The starting design was a 70-residue minibinder directed against a MarR family transcriptional regulator from Xanthomonadaceae. All structures and outcomes described here came from computation, not from experiment.

Target sequence: MVAKNKPSDERESSAEAALVDDVDARAVQALIGFRLRMAQVAVFRDFVETLRPLDLRPSHYAALKLIATNPGLRQQRLGETLEIKRPNLVLLVADLKRRGWLERRRSRSDMRSYALHLTAKGSDLVAAADAAHEVHEGRLRRLLGKDLERFCRALDLIRIDLTGGRARRGATGNSSATRAAP

Starting binder sequence: GFEFDSLEEMLQFFQNALEILKQNYPPKLAEALKEEFYMIASDFAEENPEVDVEEVFALIDEMIEEVANQ

A model of the two together, with the target as the first chain:
């Protein structure tokens, strides 16, 4: 549905002391960037709900997935790869250990380093989360239907043109912060 | 592990982690976090012999108890 540019009948808004409680957001809702932001928020919330039966946050899933594909991953490398600040990293590892999903071993070659491995319970959880993630992706594909390929191409065009030189240009103020977890 | 330039830096790191716990995690994670802090403090004390690790453990206990009582 295309947002309408025609304002509602706003001529009744009084210039004298009227409080504006009824917001007309149509001008903002017509912006491409706003549409993208709202769609991203909705998709991310759906992903969170997809993982909720597993009592799993998206950030925790990302960490477990990385450990699953890199057995023995050093704890500091996990934090660096996922851009997790040190206090958040210690809490993340503590929580995953408490839940029985990972185990940590001190490295024999570097006693100041810790290697991360999934437990059997952690591996089973990742498999269940992967399956749930495939269902979430499948739902999005069905929703978009015939428009799927065109939609993905449009998203890639925007990303590549506006952020494709990001590594070459460095971190600039013009990057919109897509804060989506995995 | 974590590397710190001073005892003060390490204690500030513990305080920062406790603030995150209070905002984002169930209180029962506090015991697991305490164990992580003990490990970090022990590693620091191995490289800094002037540090009394038992005093640091006591500080950690106090910091954790304050969070648990809120």
């Amino acid at each position: 549905m295309v947002a309408k540019n025609k304002p509602s009948d706003e001529r009744e808004s009084s210039a004298e002391a009227a409080l504006v409680d009824d917001v007309d957001a149509r001008a903002v809702q017509a912006l491409i960037g706003f549409r993208l932001r709202m769609a991203q928020v909705a998709v991310f919330r759906d992903f969170v709900e997809t993982l909720r039966p597993l009592d799993l946050r998206p950030s925790h899933y990302a960490a477990l997935k990385l450990i699953a594909t890199n057995p023995g991953l050093r704890q500091q490398r996990l934090g660096e790869t996922l851009e997790i600040k040190r206090p958040n990293l210690v809490l993340l590892v503590a929580d995953l250990k408490r839940r029985g999903w990972l185990e940590r071993r001190r490295s024999r070659s570097d006693m100041r380093s810790y290697a991360l491995h999934l437990t059997a319970k952690g591996s089973d959880l990742v498999a269940a989360a992967d399956a749930a993630h495939e269902v979430h992706e499948g739902r999005l594909r069905r929703l978009l239907g015939k428009d799927l390929e065109r939609f993905c191409r449009a998203l890639d065009l925007i990303r590549i043109d506006l952020t494709g030189g990001r590594a070459r240009r460095g971190a600039t103020g013009n990057s919109s912060a897509t804060r989506a977890a995995p | 592990g974590f590397e710190f330039d001073s005892l003060e830096e390490m204690l500030q790191f513990f305080q920062n982690a406790l603030e995150i716990l209070k905002q984002n995690y169930p209180p029962k994670l506090a015991e697991a976090l305490k164990e992580e802090f003990y490990m970090i403090a022990s590693d620091f004390a191995e490289e800094n012999p002037e540090v009394d690790v038992e005093e640091v453990f006591a500080l950690i206990d106090e910091m954790i108890e304050e969070v648990a009582n809120q």

The binder lay across a target helix running from Arg86 to Arg98. Its N-terminal loop met the target's Arg86 and Arg112, while its first helix covered the target's Pro87 and Leu91. Its second helix passed over the target's Val90 and Ala94 and reached Arg104, Arg106 and Tyr114 on the neighbouring strands. In each round, a substitution was made in the parent sequence, meaning the best design so far, and compared with it.

## Round 1: Asn16Asp

For this binder, Asn16Asp was predicted to help binding. Position 16, in the first helix, rested against the target's Pro87 both before and after, so the contacts did not explain the gain. An added negative charge may have suited this arginine-rich face of the target. The variant became the parent sequence.

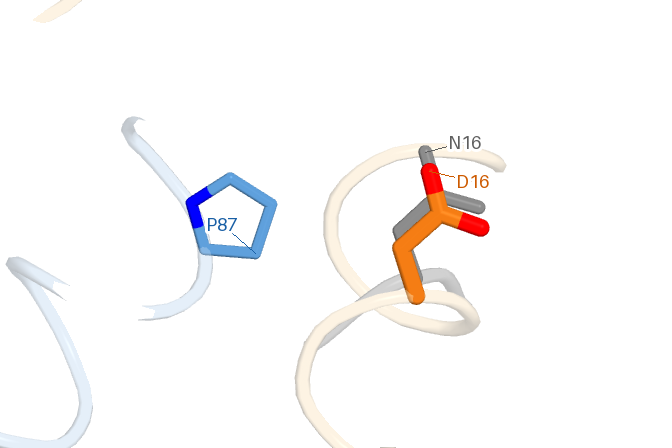
Asn16Asp beside the target's Pro87, with the old side chain in gray, the new one in orange and target residues in blue. Dashes in these pictures mark polar contacts in a single prediction; some don't hold up in repeat predictions, and the text doesn't count them.

## Round 2: Glu9Phe

Variant Glu9Phe was annotated as affinity-lowering in the prediction. In the parent sequence, Glu9 of the first helix formed a salt bridge with the target's Arg86, whereas the variant could not be placed reliably on the target. Exchanging a carboxylate for a bulky, uncharged ring probably suited this spot poorly.

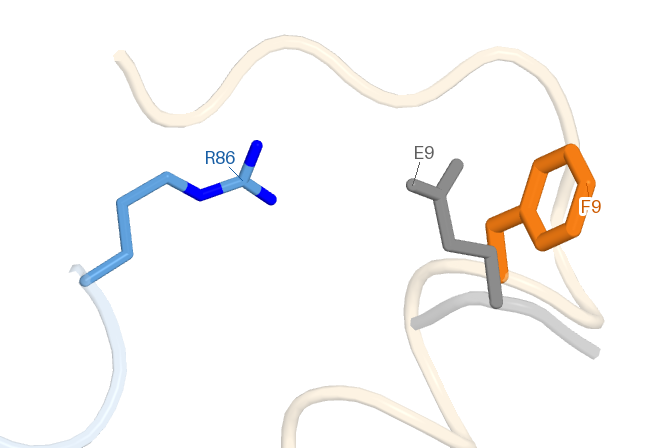
Glu9Phe and the target's Arg86.

## Round 3: Phe2Met

The computed effect of Phe2Met on binding, judged against the parent sequence, was a reduction. Phe2, in the N-terminal loop, had nestled against the target's Arg86, Leu89 and Val90, and methionine no longer reached Leu89. The binder's Leu33 also lost touch with target Val90, although its Glu3 gained a salt bridge to target Arg112. A flexible chain seemed to fill this site less well than a flat ring.

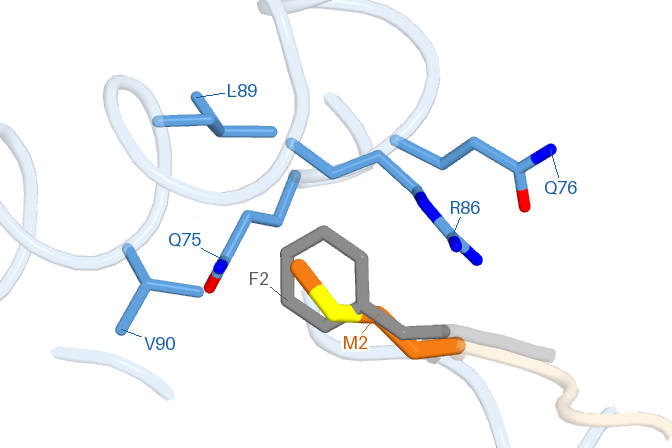
Phe2Met among the target's Gln75, Gln76, Arg86, Leu89 and Val90.

## Round 4: Met39Pro

Following Met39Pro, the modelled complex showed impaired binding. Met39, in the second helix, had lain against the target's Arg104 and Tyr114, but proline only grazed Arg106 and Tyr114. The binder's Phe2, Tyr25 and Leu33 lost contacts too, while its Glu35 gained a salt bridge to target Lys97. Proline is short and lacks the backbone NH that a helix needs, so it may have both cost packing and distorted the helix.

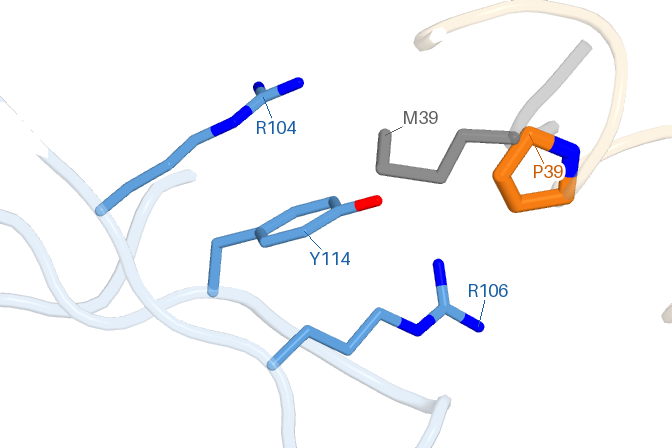
Met39Pro with the target's Arg104, Arg106 and Tyr114.

## Round 5: Glu36Leu

With Glu36Leu, predicted affinity fell far below that of the parent sequence. Glu36, in the second helix, had leaned on the target's Val90 and Ala94 while forming salt bridges with Lys97 and Arg104. The variant had no dependable binding mode. Leucine offers hydrocarbon surface but cannot pair with those positive charges, which probably accounted for the loss.

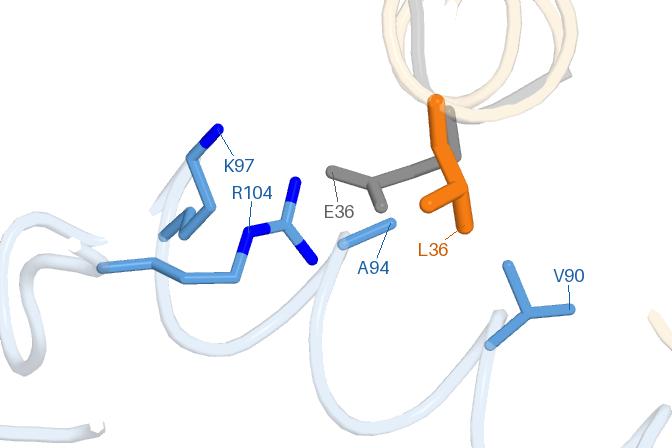
Glu36Leu, laid onto the parent's pose, with the target's Val90, Ala94, Lys97 and Arg104.

## Round 6: Leu29Asp

For this binder, Leu29Asp was predicted to hinder binding severely. Leu29, early in the second helix, had sat against the target's Ala94 and Asp95, and the variant's position on the target was uncertain. Aspartate would remove nonpolar packing and bring a negative charge close to target Asp95, so even this largely basic surface apparently did not welcome an acid everywhere.

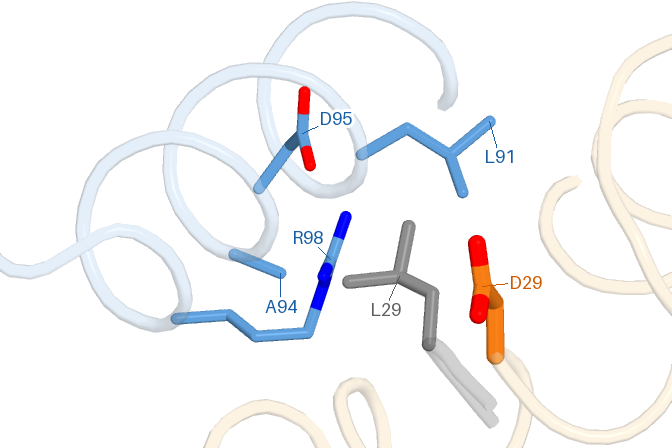
Leu29Asp near the target's Leu91, Ala94, Asp95 and Arg98.

## Round 7: Glu47Arg

Variant Glu47Arg was classed as affinity-lowering by the calculation. Glu47, late in the second helix, had formed a salt bridge with the target's Arg112. The new arginine still touched that residue but set like charges side by side, and the binder's Phe2 lost contact with target Leu89. Repulsion was a plausible cause.

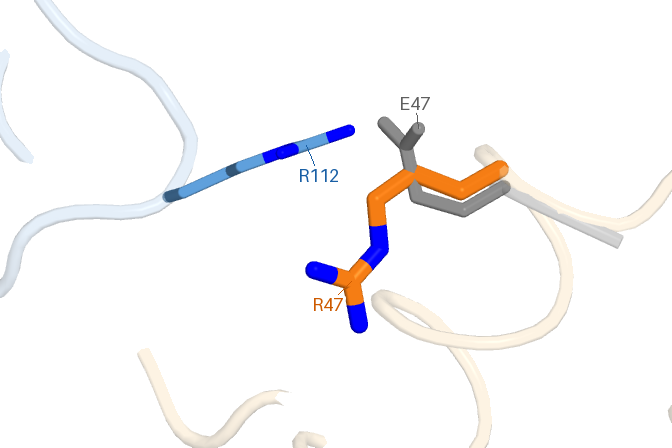
Glu47Arg and the target's Arg112.

## Round 8: Ile40Ala

The predicted effect of Ile40Ala was a reduction in binding. Ile40, in the second helix, had only brushed the target's Val90, and alanine made no lasting contact. Its neighbours suffered more: Glu36 left target Ala94, Met39 left target Arg104, and Asp43 lost its hydrogen bond to target Tyr114. The isoleucine's bulk may therefore have held this part of the helix in position.

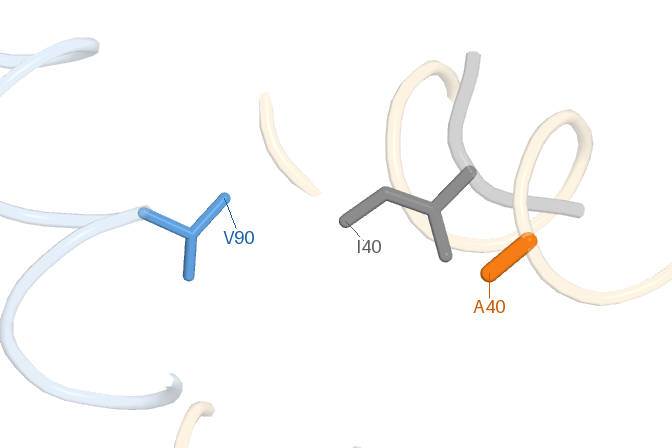
Ile40Ala and the target's Val90.

## Round 9: Phe2Leu

Following Phe2Leu, the complex showed greatly impaired binding in the prediction. Phenylalanine's contacts with the target's Arg86, Leu89 and Val90 gave way to a model with no trustworthy placement. Together with the methionine result, this suggested that hydrophobicity alone was insufficient here. An aromatic face can lie against both arginine and aliphatic side chains.

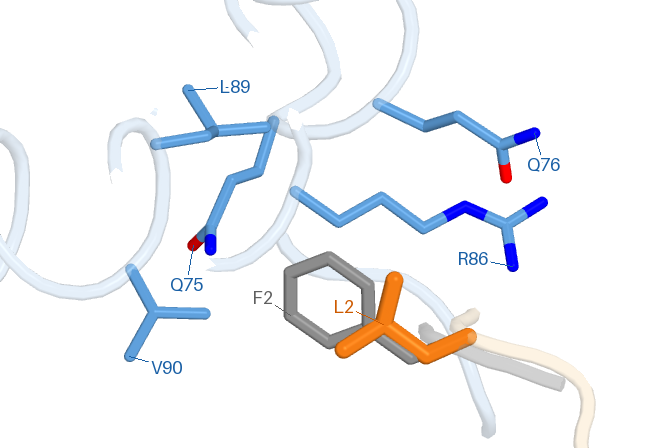
Phe2Leu among the target's Gln75, Gln76, Arg86, Leu89 and Val90.

## Round 10: Lys28Asp

Lys28Asp raised the predicted affinity greatly relative to the parent sequence. Lys28, near the start of the second helix, had held a positive charge close to the target's Arg98, and aspartate formed a salt bridge with it instead. The binder's Phe4 also came to rest on target Arg86. Turning repulsion into attraction probably explained the size of the gain. This variant became the parent sequence.

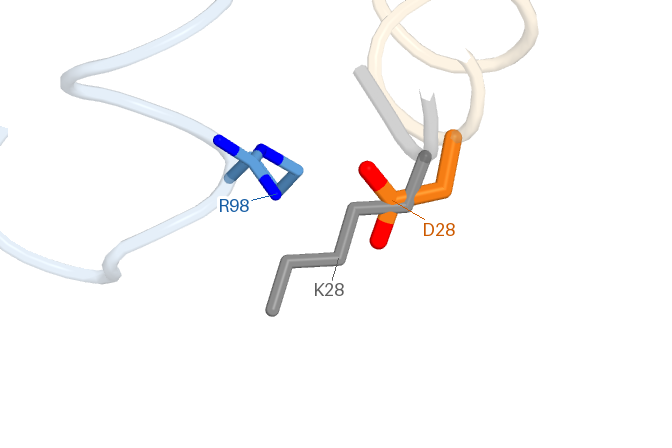
Lys28Asp and the target's Arg98.

## Round 11: Glu47Gln

For this binder, Glu47Gln was predicted to be roughly binding-neutral, and it was not retained. The salt bridge to the target's Arg112 dwindled to a faint touch. That pairing thus seemed to contribute little, and the penalty for arginine in round 7 more likely reflected the added positive charge.

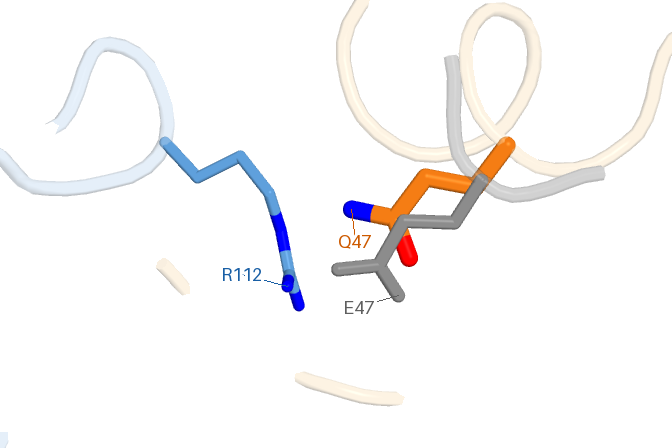
Glu47Gln and the target's Arg112.

## Round 12: Glu36Ile

Variant Glu36Ile was annotated as strongly affinity-lowering in the model. No convincing arrangement emerged once the glutamate that had paired with the target's Lys97 and Arg104 was removed. Like leucine, isoleucine is nonpolar and might cover the target's Val90 and Ala94, so the shared result pointed to a need for the carboxylate.

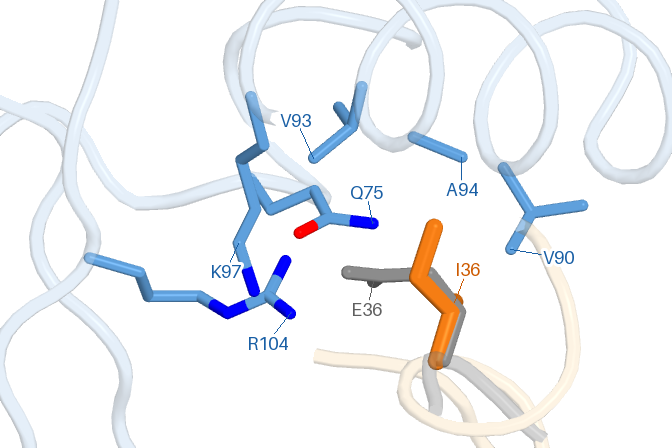
Glu36Ile, laid onto the parent's pose, with the target's Gln75, Val90, Val93, Ala94, Lys97 and Arg104.

## Round 13: Glu3Asp

The computed effect of Glu3Asp on binding was about neutral, and the parent sequence stood. This loop residue hydrogen-bonded to the target's Arg86 through its backbone, which may be why a shorter side chain was tolerated. The binder's Phe2 lost target Val90 and its Phe4 lost target Arg86, without evident cost.

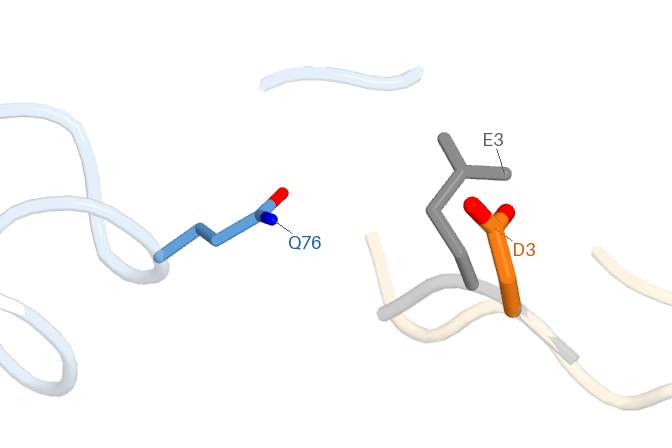
Glu3Asp and the target's Gln76.

## Round 14: Glu47Asp

Following Glu47Asp, the modelled complex showed essentially unchanged binding, so glutamate was kept. The shorter acid preserved the salt bridge with the target's Arg112. Position 47 appeared to accept either acid or a neutral amide.

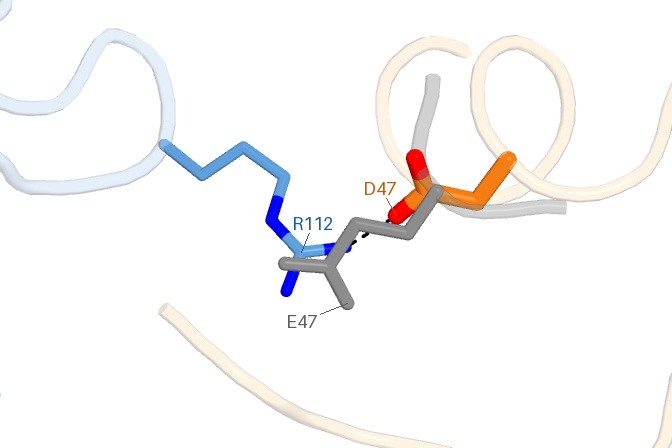
Glu47Asp and the target's Arg112.

## Round 15: Pro26Gln

Relative to the parent sequence, Pro26Gln raised the predicted affinity. Pro26, in the loop between the first and second helices, had made no persistent target contact, and glutamine merely skimmed the target's Arg98. Elsewhere, the binder's Asp28 settled against target Arg98, its Leu29 reached target Leu91, and its Glu3 paired with target Arg112. The binder's Tyr25 left target Leu91 and Asp95, and its Glu9 lost the salt bridge to target Arg86, so that bridge alone could hardly explain round 2. Removing proline's backbone constraint may have let the second helix seat better. The variant became the parent sequence.

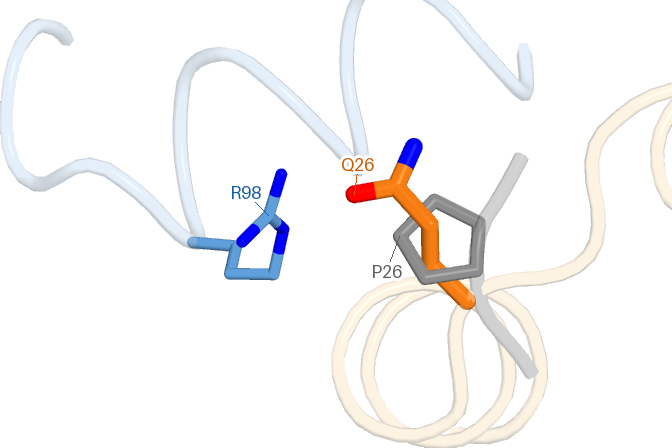
Pro26Gln and the target's Arg98.

## Round 16: Leu29Trp

For this binder, Leu29Trp was predicted to hinder binding. Tryptophan kept leucine's contacts with the target's Leu91, Ala94 and Asp95, reached Arg98, and hydrogen-bonded to the backbone of Leu91. The binder's Gln26, Leu33 and Phe37 also gained contacts, but its Ile20 left target Asn88 and its Glu46 lost a salt bridge to target Arg106. The contacts did not clearly explain the decline, though the large ring may have shifted the binder.

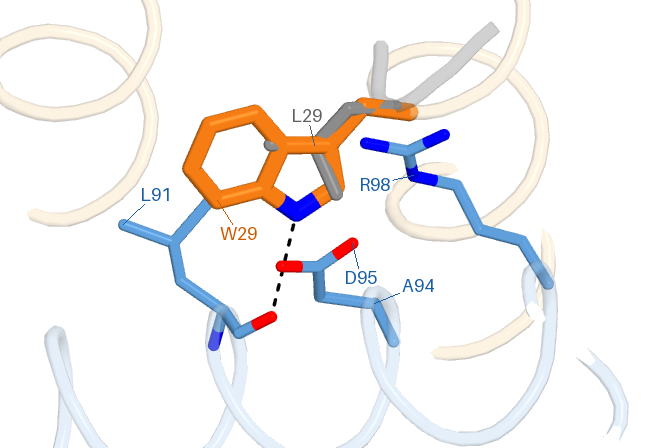
Leu29Trp with the target's Leu91, Ala94, Asp95 and Arg98.

## Final design and target preferences

The best design carried Asn16Asp, Pro26Gln and Lys28Asp. Its interface was modelled with confidence, and it was predicted to bind far better than the starting design.

Final binder sequence: GFEFDSLEEMLQFFQDALEILKQNYQPDLAEALKEEFYMIASDFAEENPEVDVEEVFALIDEMIEEVANQ

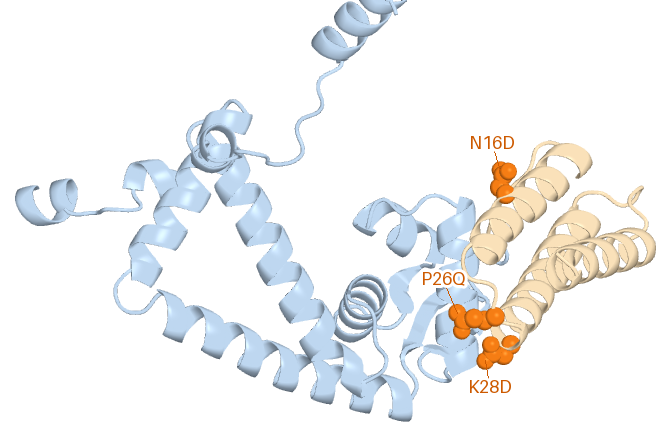
The whole final complex, with the target in pale blue, the binder in pale orange and the side chains that differ from the start as orange spheres.

The predictions favored a nonpolar centre bordered by well-placed acids. The binder's Phe13, Ala17, Ile20, Leu21 and Leu33, none of which was varied, covered the target's Pro87, Val90 and Leu91. Around them, the preferred binder side chains were an aromatic ring at position 2, a medium-sized aliphatic group at 29, methionine over proline at 39, and isoleucine over alanine at 40. Acids were favored most clearly at 28, facing target Arg98, and at 36, facing target Lys97 and Arg104, while the binder's Asp43 and Glu46 paired with target Arg106. Aspartate at 16, glutamate at 9 and glutamine at 26 also outperformed the alternatives tried.

The predictions disfavored positive charges at binder positions 28 and 47, nonpolar replacements for Glu36 or Glu9, aliphatic replacements for Phe2, proline within the second helix, and either an acid or a very large ring at position 29.